# Minibinder against a bacterial GNAT acetyltransferase domain

The binder covers a mixed patch of the target's surface. Part of it is helical, with a tryptophan, leucines and polar or basic side chains. Beside it run strands edged with threonine, serine, valine and an arginine, and nearby loops add a histidine neighbour, a leucine and small residues. A binder here has to satisfy greasy and charged ground at once. The target is an acetyltransferase (GNAT) domain-containing protein from Bacteria, and the binder is a 70-residue minibinder.

Target sequence: MGRLIPPEPLSPAHCVGNFDCGITSLNLWIRHQALKNEASGASRTFVVCQENEVVAYYALATGSIIRQKAPGKIRRAMPDPIPVMVLGRLAVALGTQGGGLGGGLLKDAILRTYNVSLQVGVRALLAHALSEDAKAFYLRHGFIESPIEPMTLMLNLQEVQNTLEKNIHG

Starting binder sequence: ESKIKELVSVYPYDDEKIAFLLEYYEVNKDKMSKEEIKEVAEEIVELTGRYLEDEYGRDYYKIFKEVLKQ

Predicted starting complex, target first:
């Protein structure tokens, strides 16, 4: 088993053809759509590789939500709609599941989104949980559910700033 | 608007909406009511129907048109 590379931007040099996370639509996305979206600018895909084979990935795109979908801490003092970053996909290959790689990907997405928020207006990182297990995963990482869409979860990027500042001094 | 259209309204691009709906269907179809399946399939057909020149769009359009016949 080769060493894992930290998440990096998807490029044509990465090997995606054998990727299998157990979800057909996610397998087909990284194989067929991700590079098209890189080229068009519609989304950005970040991959974890093992000897140049992609073993996990996530994708980010901009989006917006109406104020009613946002928890109070996220909605306060914001326009309608509220600008967000959407974690559109997060997938881990079957052979590498259970090693904490999904959590590592999510932490990378959070930090990357936080850094973007220092340059452009983005209030929160948003994810849609497609199962109760996925929802629990996001909740453990500080996401909070929408008051009107219980499977829509958002992380307040100001909370990330406070955590990062605390850890630097701690 | 339908619950599904409201849910995907966060995405500014059709291909992101399609990608989400395909995953949503794949993960949840065994737990969805007939009404929920119809709502999701109709949205997929509407979105992919704009991209029939693309093999990806055309394939999913055909698949979900069959889902709607059931």
């Amino acid at each position: 088993m080769g060493r894992l590379i930290p998440p990096e931007p998807l490029s044509p040099a990465h090997c995606v053809g054998n990727f299998d996370c157990g979800i057909t639509s996610l397998n087909l996305w990284i194989r067929h759509q991700a590079l098209k979206n890189e080229a068009s600018g519609a989304s950005r895909t970040f991959v974890v590789c093992q000897e140049n084979e992609v073993v996990a990935y996530y994708a980010l795109a901009t989006g917006s939500i109406i104020r009613q979908k946002a928890p109070g801490k996220i909605r306060r003092a914001m326009p309608d709609p509220i600008p967000v970053m959407v974690l559109g996909r997060l997938a881990v290959a079957l052979g590498t599941q259970g090693g904490g790689l999904g959590g590592g990907l999510l932490k990378d997405a959070i930090l990357r989104t936080y850094n973007v928020s220092l340059q452009v207006g983005v209030r929160a990182l948003l994810a849609h949980a497609l199962s109760e297990d996925a929802k629990a995963f996001y909740l453990r990482h500080g996401f909070i559910e929408s008051p009107i869409e219980p499977m829509t979860l958002m992380l307040n990027l100001q909370e990330v700033q406070n955590t990062l500042e605390k850890n630097i001094h701690g | 608007e339908s619950k599904i259209k409201e849910l995907v309204s966060v995405y500014p691009y059709d291909d992101e909406k399609i990608a989400f709906l395909l995953e949503y269907y794949e993960v949840n179809k065994d737990k969805m009511s007939k009404e929920e399946i119809k709502e999701v399939a109709e949205e997929i057909v509407e979105l992919t129907g704009r991209y029939l020149e693309d093999e990806y769009g055309r394939d999913y359009y055909k698949i979900f048109k069959e889902v709607l016949k059931q």

Everything below about structure and binding is computed: presumably sensible guesses from a structure prediction model, with nothing measured in the lab.

In the starting model, helix 2 of the binder did much of the work. Its F20, E23, Y24 and V27 packed around the target's L130, E16 formed a salt bridge with the target's R89, and E26 hydrogen-bonded to the target's T24 and S25. Helix 1 and the loop after it ran past the target's K69, S64, T62 and H128. Helix 4 added Y56, against the target's Q33.

Each design below was built on the best design so far and compared with it.

## 1. V8I

Standing of V8I against the best design so far: predicted to match it. The starting design therefore stayed in place. V8 sits in helix 1 and had no steady contact with the target, and I8 had none either. The change adds only a little greasy bulk, so a neutral result is unsurprising where the side chain does not meet the target. The neighbouring V10 picked up packing on the target's L126, but this brought no predicted gain.

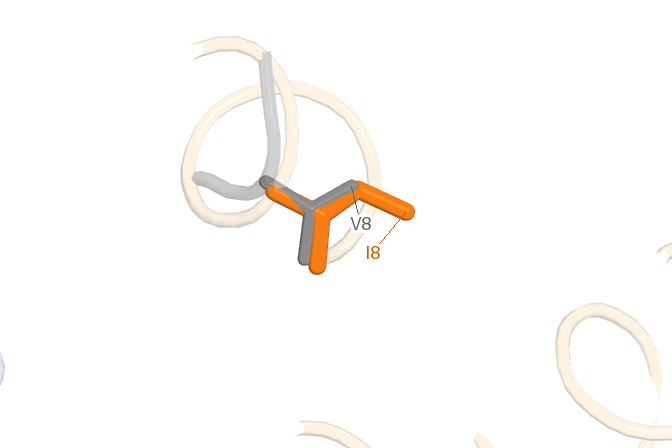
Close-up of V8I, with the old side chain in gray and the new one in orange; no target residue (blue) is close enough to be drawn. These views use one predicted model apiece and draw its polar contacts as dashes; some don't hold up in repeat predictions, and the text doesn't count them.

## 2. A19E

The A19E variant showed much poorer predicted binding, and it was not kept. A19 is in helix 2, where its small side chain packed on the target's W29. E19 still packed on W29, so that contact was not what went missing. Elsewhere, the binder's D15 lost its hydrogen bond to the target's N37. The likeliest reason is size: glutamate is much longer than alanine, and this close to the target there may be little room for it.

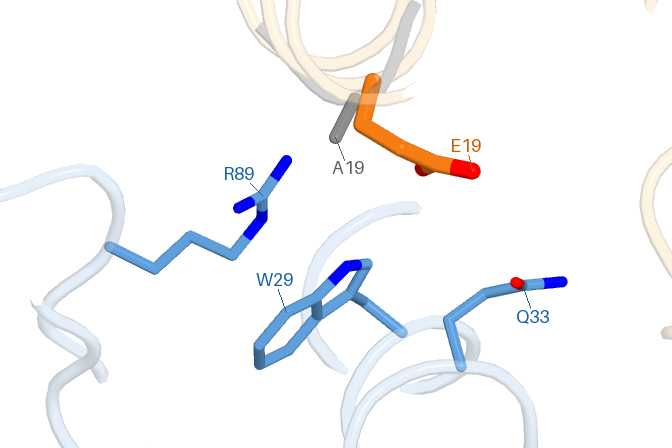
Close-up of A19E, with the target's W29, Q33 and R89.

## 3. D54A and Y56T

To sum up D54A with Y56T in a word, it was worse, and by a large predicted margin. The best design so far kept both original residues. D54, in the loop before helix 4, had been only marginally near the target's K36, while Y56 in helix 4 packed on the target's Q33. The model placed neither A54 nor T56 with confidence. Threonine is smaller than tyrosine and has no aromatic ring, and alanine gives up a negative charge near a lysine. Either loss could have hurt, and this design cannot separate them.

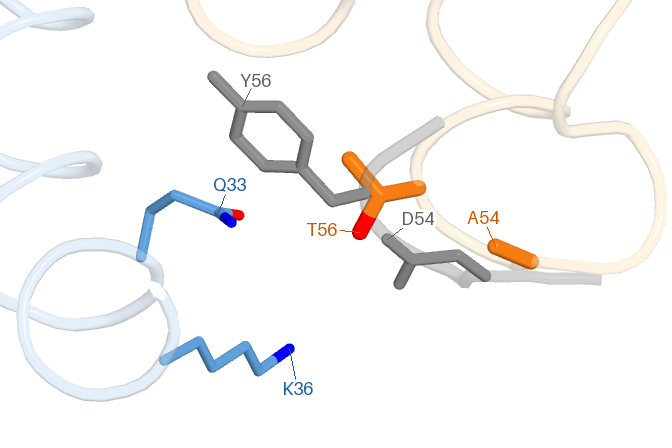
Close-up of D54A and Y56T, with the target's Q33 and K36.

## 4. L7A and P12N

Once the binder took on L7A and P12N, the predicted result was an improvement in binding, and both changes were carried forward. In helix 1, L7 had packed on the target's H128; A7 kept only a backbone hydrogen bond to it. In the loop, P12 had packed on the target's T62, whereas the side chain of N12 hydrogen-bonded to T62, including its backbone. Asparagine's polar side chain suits a threonine better than proline does, which may explain the gain. Still, the two changes came together, and other contacts shifted too: D15 gained a hydrogen bond to the target's W29, while E16 lost those to N37 and S43.

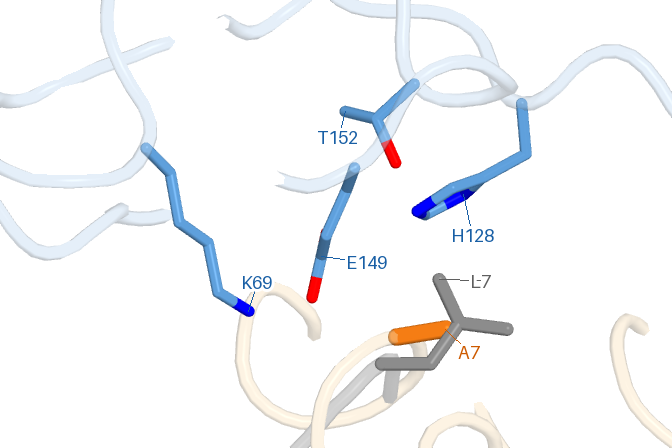
Close-up of L7A, with the target's K69, H128, E149 and T152.

## 5. Y13K and A19Y

Adding Y13K and A19Y should have made binding much weaker, according to the model, so neither was kept. Y13, in the loop before helix 2, had packed on the target's A42 and hydrogen-bonded to its backbone and to S43. A19 had packed on the target's R89. Neither new side chain was placed with confidence. Tyrosine is far bulkier than alanine, so crowding at position 19 is a plausible cause, but the loss of Y13's contacts could also have contributed.

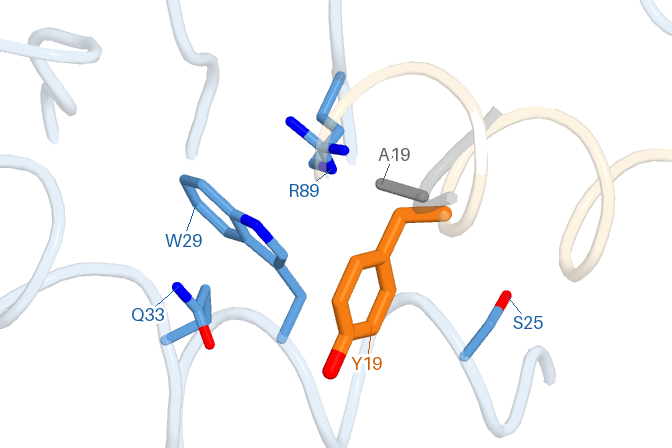
Close-up of A19Y, with the target's S25, W29, Q33 and R89.

## 6. A7L and Y13N

Standing of A7L with Y13N against the best design so far: predicted to outperform it. Both changes were carried forward, which returned position 7 to its original leucine. L7 again packed on the target's H128, where A7 had offered only a backbone hydrogen bond. N13, by contrast, was left at the margin of the target's A42, without the packing and hydrogen bonds that Y13 had made. The larger greasy side chain at position 7 is the more obvious source of the gain, but with two changes made at once that remains an inference.

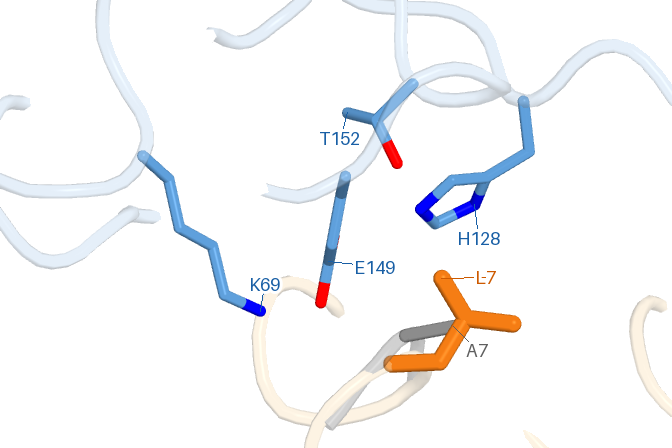
Close-up of A7L, with the target's K69, H128, E149 and T152.

## 7. A19D and E26Q

The A19D and E26Q variant showed much poorer predicted binding, and the best design so far was unchanged. Both positions are in helix 2. A19 had packed on the target's R89, and E26 had packed on I23 and T24 while hydrogen-bonding to T24 and S25. Neither replacement was placed with confidence. Glutamine is close to glutamate in size but has no charge, and aspartate puts a charge where there was a small neutral side chain. The design does not show which of the two mattered more.

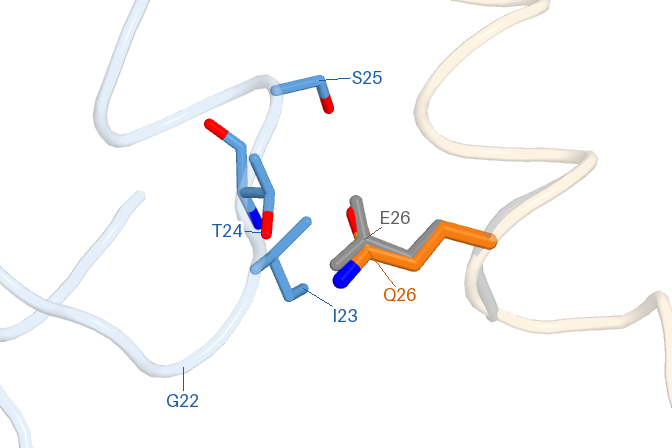
Close-up of E26Q, with the target's G22, I23, T24 and S25.

## 8. E6Y and V10L

In a word, E6Y with V10L was worse, with a large predicted loss, and both were dropped. E6, in helix 1, had a salt bridge with the target's K69 as well as a backbone hydrogen bond to it. V10, in the following loop, packed on the target's I65 and L126 and paired backbone to backbone with S64. Neither Y6 nor L10 was placed with confidence. Tyrosine cannot replace glutamate's negative charge beside a lysine, which may be part of the reason, though V10L could have done harm as well.

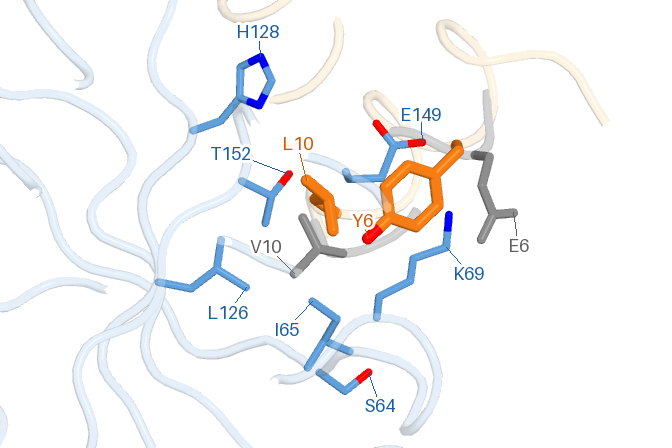
Close-up of E6Y and V10L, with the target's S64, I65, K69, L126, H128, E149 and T152.

## 9. E26L

When the binder took on E26L, the predicted result was a large loss of binding, so E26 stayed. This time position 26 was tested alone. E26 had hydrogen-bonded to the target's T24 and S25, including their backbones; L26 only packed on S25. Leucine has no polar group with which to make those bonds, and that is the likely reason. N12 gained some packing on the target's T62, but E6 lost its salt bridge with K69.

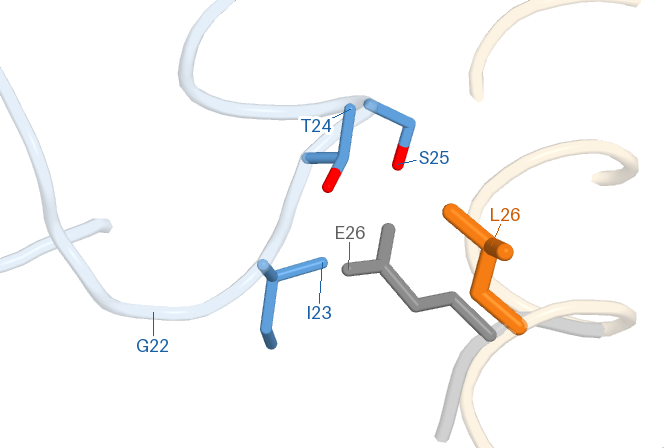
Close-up of E26L, with the target's G22, I23, T24 and S25.

## 10. A19D

Adding A19D should have made binding much weaker, the model suggested, and alanine was retained. Here the change stood alone, so the predicted loss belongs to it. D19 did gain a hydrogen bond to the target's W29 and packed on it, but A19's packing on R89 was gone. Further off, D15 lost its own hydrogen bond to W29, and E6 lost its salt bridge with K69. Even a modest increase in size over alanine may be too much here, and one new hydrogen bond evidently did not make up for it.

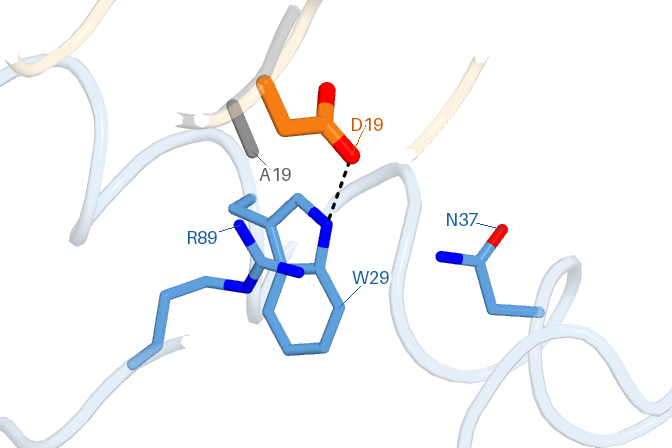
Close-up of A19D, with the target's W29, N37 and R89.

## 11. L22Y

Standing of L22Y against the best design so far: predicted to fall far short of it. L22 was kept. This helix 2 residue had sat at the margin of the target's S25, and Y22 packed on S25 more fully. E6 also moved away from the target's E149, a like charge, which should have been harmless if not helpful. The contacts do not explain the result. They show only that extra contact at one residue need not mean better predicted binding.

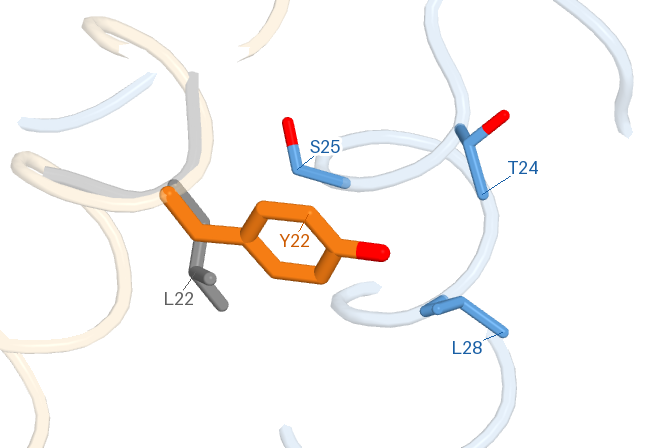
Close-up of L22Y, with the target's T24, S25 and L28.

## 12. E6K and N12P

The E6K and N12P variant showed much poorer predicted binding, so E6 and N12 both stayed. K6 kept the backbone hydrogen bond to the target's K69 but not the salt bridge, since two lysines repel each other. P12 packed on the target's A61 but lost the side-chain hydrogen bonds that N12 had made to T62. V10 also lost its backbone pairing with S64. Both changes gave up fitting chemistry, and their shares of the loss cannot be told apart.

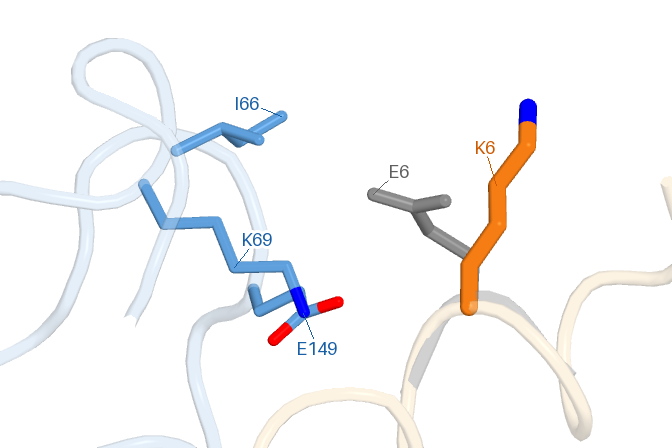
Close-up of E6K, with the target's I66, K69 and E149.

## 13. E16K

In a word, E16K was worse, again by a large predicted margin, and E16 was retained. In helix 2, E16 had packed on the target's A61 and formed a salt bridge with R89. K16 was not placed with confidence. The change swaps a negative charge for a positive one next to an arginine, so attraction probably gave way to repulsion.

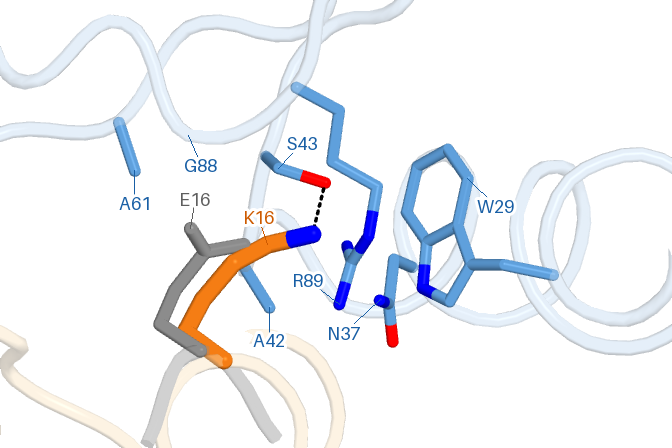
Close-up of E16K, with the target's W29, N37, A42, S43, A61, G88 and R89.

## 14. G57F

With G57F in the binder, the predicted result was an improvement in binding, and the change was carried forward. G57, in helix 4, had no steady contact with the target, and F57 came only marginally near Q33. The clearer difference was next door: Y56 now packed on the target's L28 and H32 as well. Glycine is the most flexible residue, so replacing it may have steadied the helix and helped Y56 settle, though the contacts alone cannot prove that.

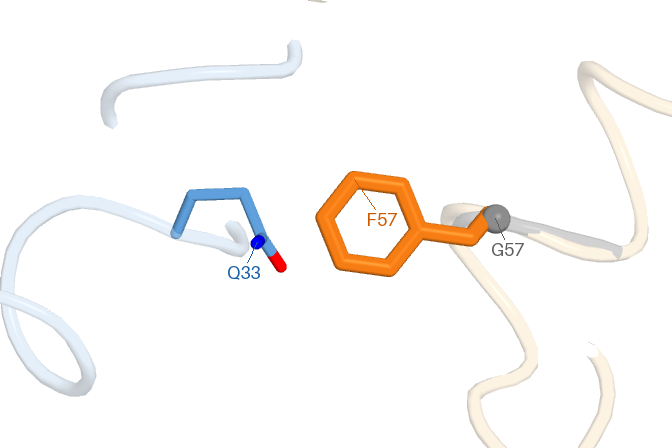
Close-up of G57F, with the target's Q33.

## 15. F57H

Adding F57H should have made binding no different, by the model's estimate, and F57 stayed. H57 sat at the same marginal distance from the target's Q33. Histidine is also a ring-bearing residue and also avoids glycine's flexibility, which may be why the two came out about even.

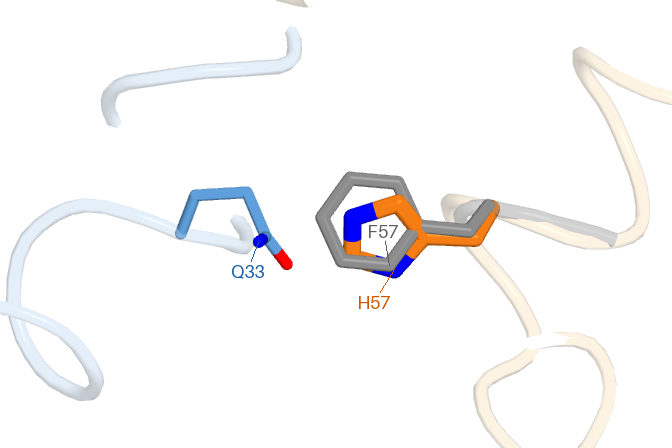
Close-up of F57H, with the target's Q33.

## 16. E26Y and Y60E

Standing of E26Y with Y60E against the best design so far: predicted to underperform it. Neither change was kept. Y26 packed on the target's S25 but lost E26's hydrogen bonds to T24 and S25. In helix 4, Y60 had been marginal to S25 and L28, and E60 was marginal to L28 alone. E23 gained a backbone hydrogen bond to S25. The lost polar contacts at position 26 are a likely cause, but Y60E may have played a part.

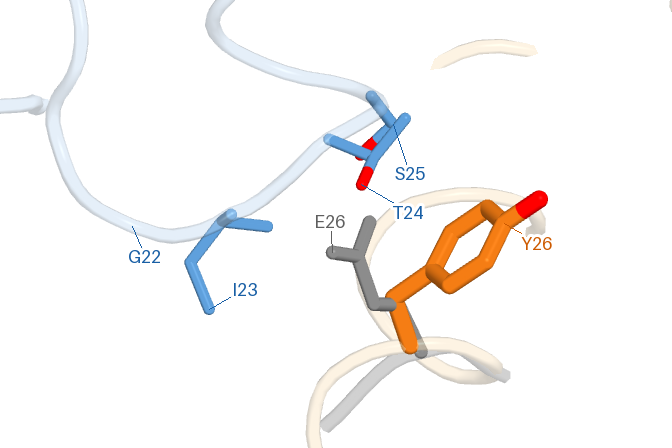
Close-up of E26Y, with the target's G22, I23, T24 and S25.

## The final design

The overall best was the design that introduced G57F. It differs from the start by P12N, Y13N and G57F, and its predicted binding is far better.

Final binder sequence: ESKIKELVSVYNNDDEKIAFLLEYYEVNKDKMSKEEIKEVAEEIVELTGRYLEDEYFRDYYKIFKEVLKQ

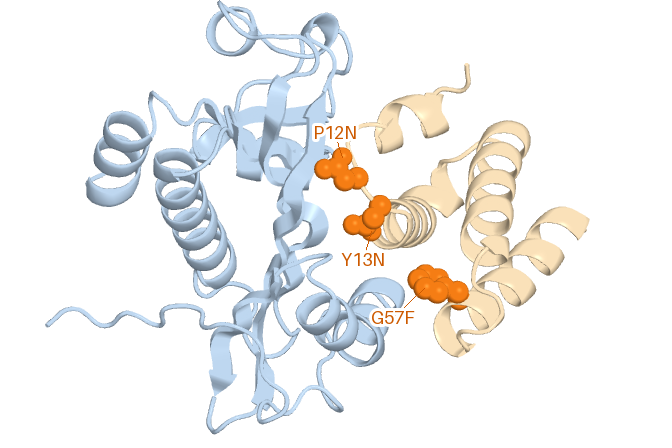
The whole final complex, with the target in pale blue, the binder in pale orange, and the side chains that differ from the start as orange spheres.

## What this target wants from a binder

The predictions favor negative charge facing the target's basic residues. E16 meets R89, and its reversal to lysine was costly. E6 meets K69, and both replacements there came out much worse, though each had a partner change. D54 pairs with K36 in the final model, but it was only ever tested together with Y56.

At position 26, glutamate is the safest choice. It hydrogen-bonds to the target's T24 and S25, and leucine alone brought a large predicted loss. Glutamine and tyrosine also fared worse, in company with other changes.

Position 19 calls for something small. Aspartate and glutamate each failed alone, and tyrosine failed alongside Y13K, even though some of these side chains still reached the target's W29. L22 is also best left alone, for reasons the contacts do not reveal.

Greasy and aromatic side chains belong around the target's H128 and L130, where L7, Y11, F20, Y24 and V27 pack. Y56 does similar work against L28, H32 and Q33, and a ring-bearing residue in place of glycine at position 57 appears to support it. In the loop, asparagine at position 12 suits T62 better than proline, as far as paired changes can show.

The main things to avoid are positive charge near R89 or K69, bulk at position 19, and trading the hydrogen bonds of E26 for simple packing.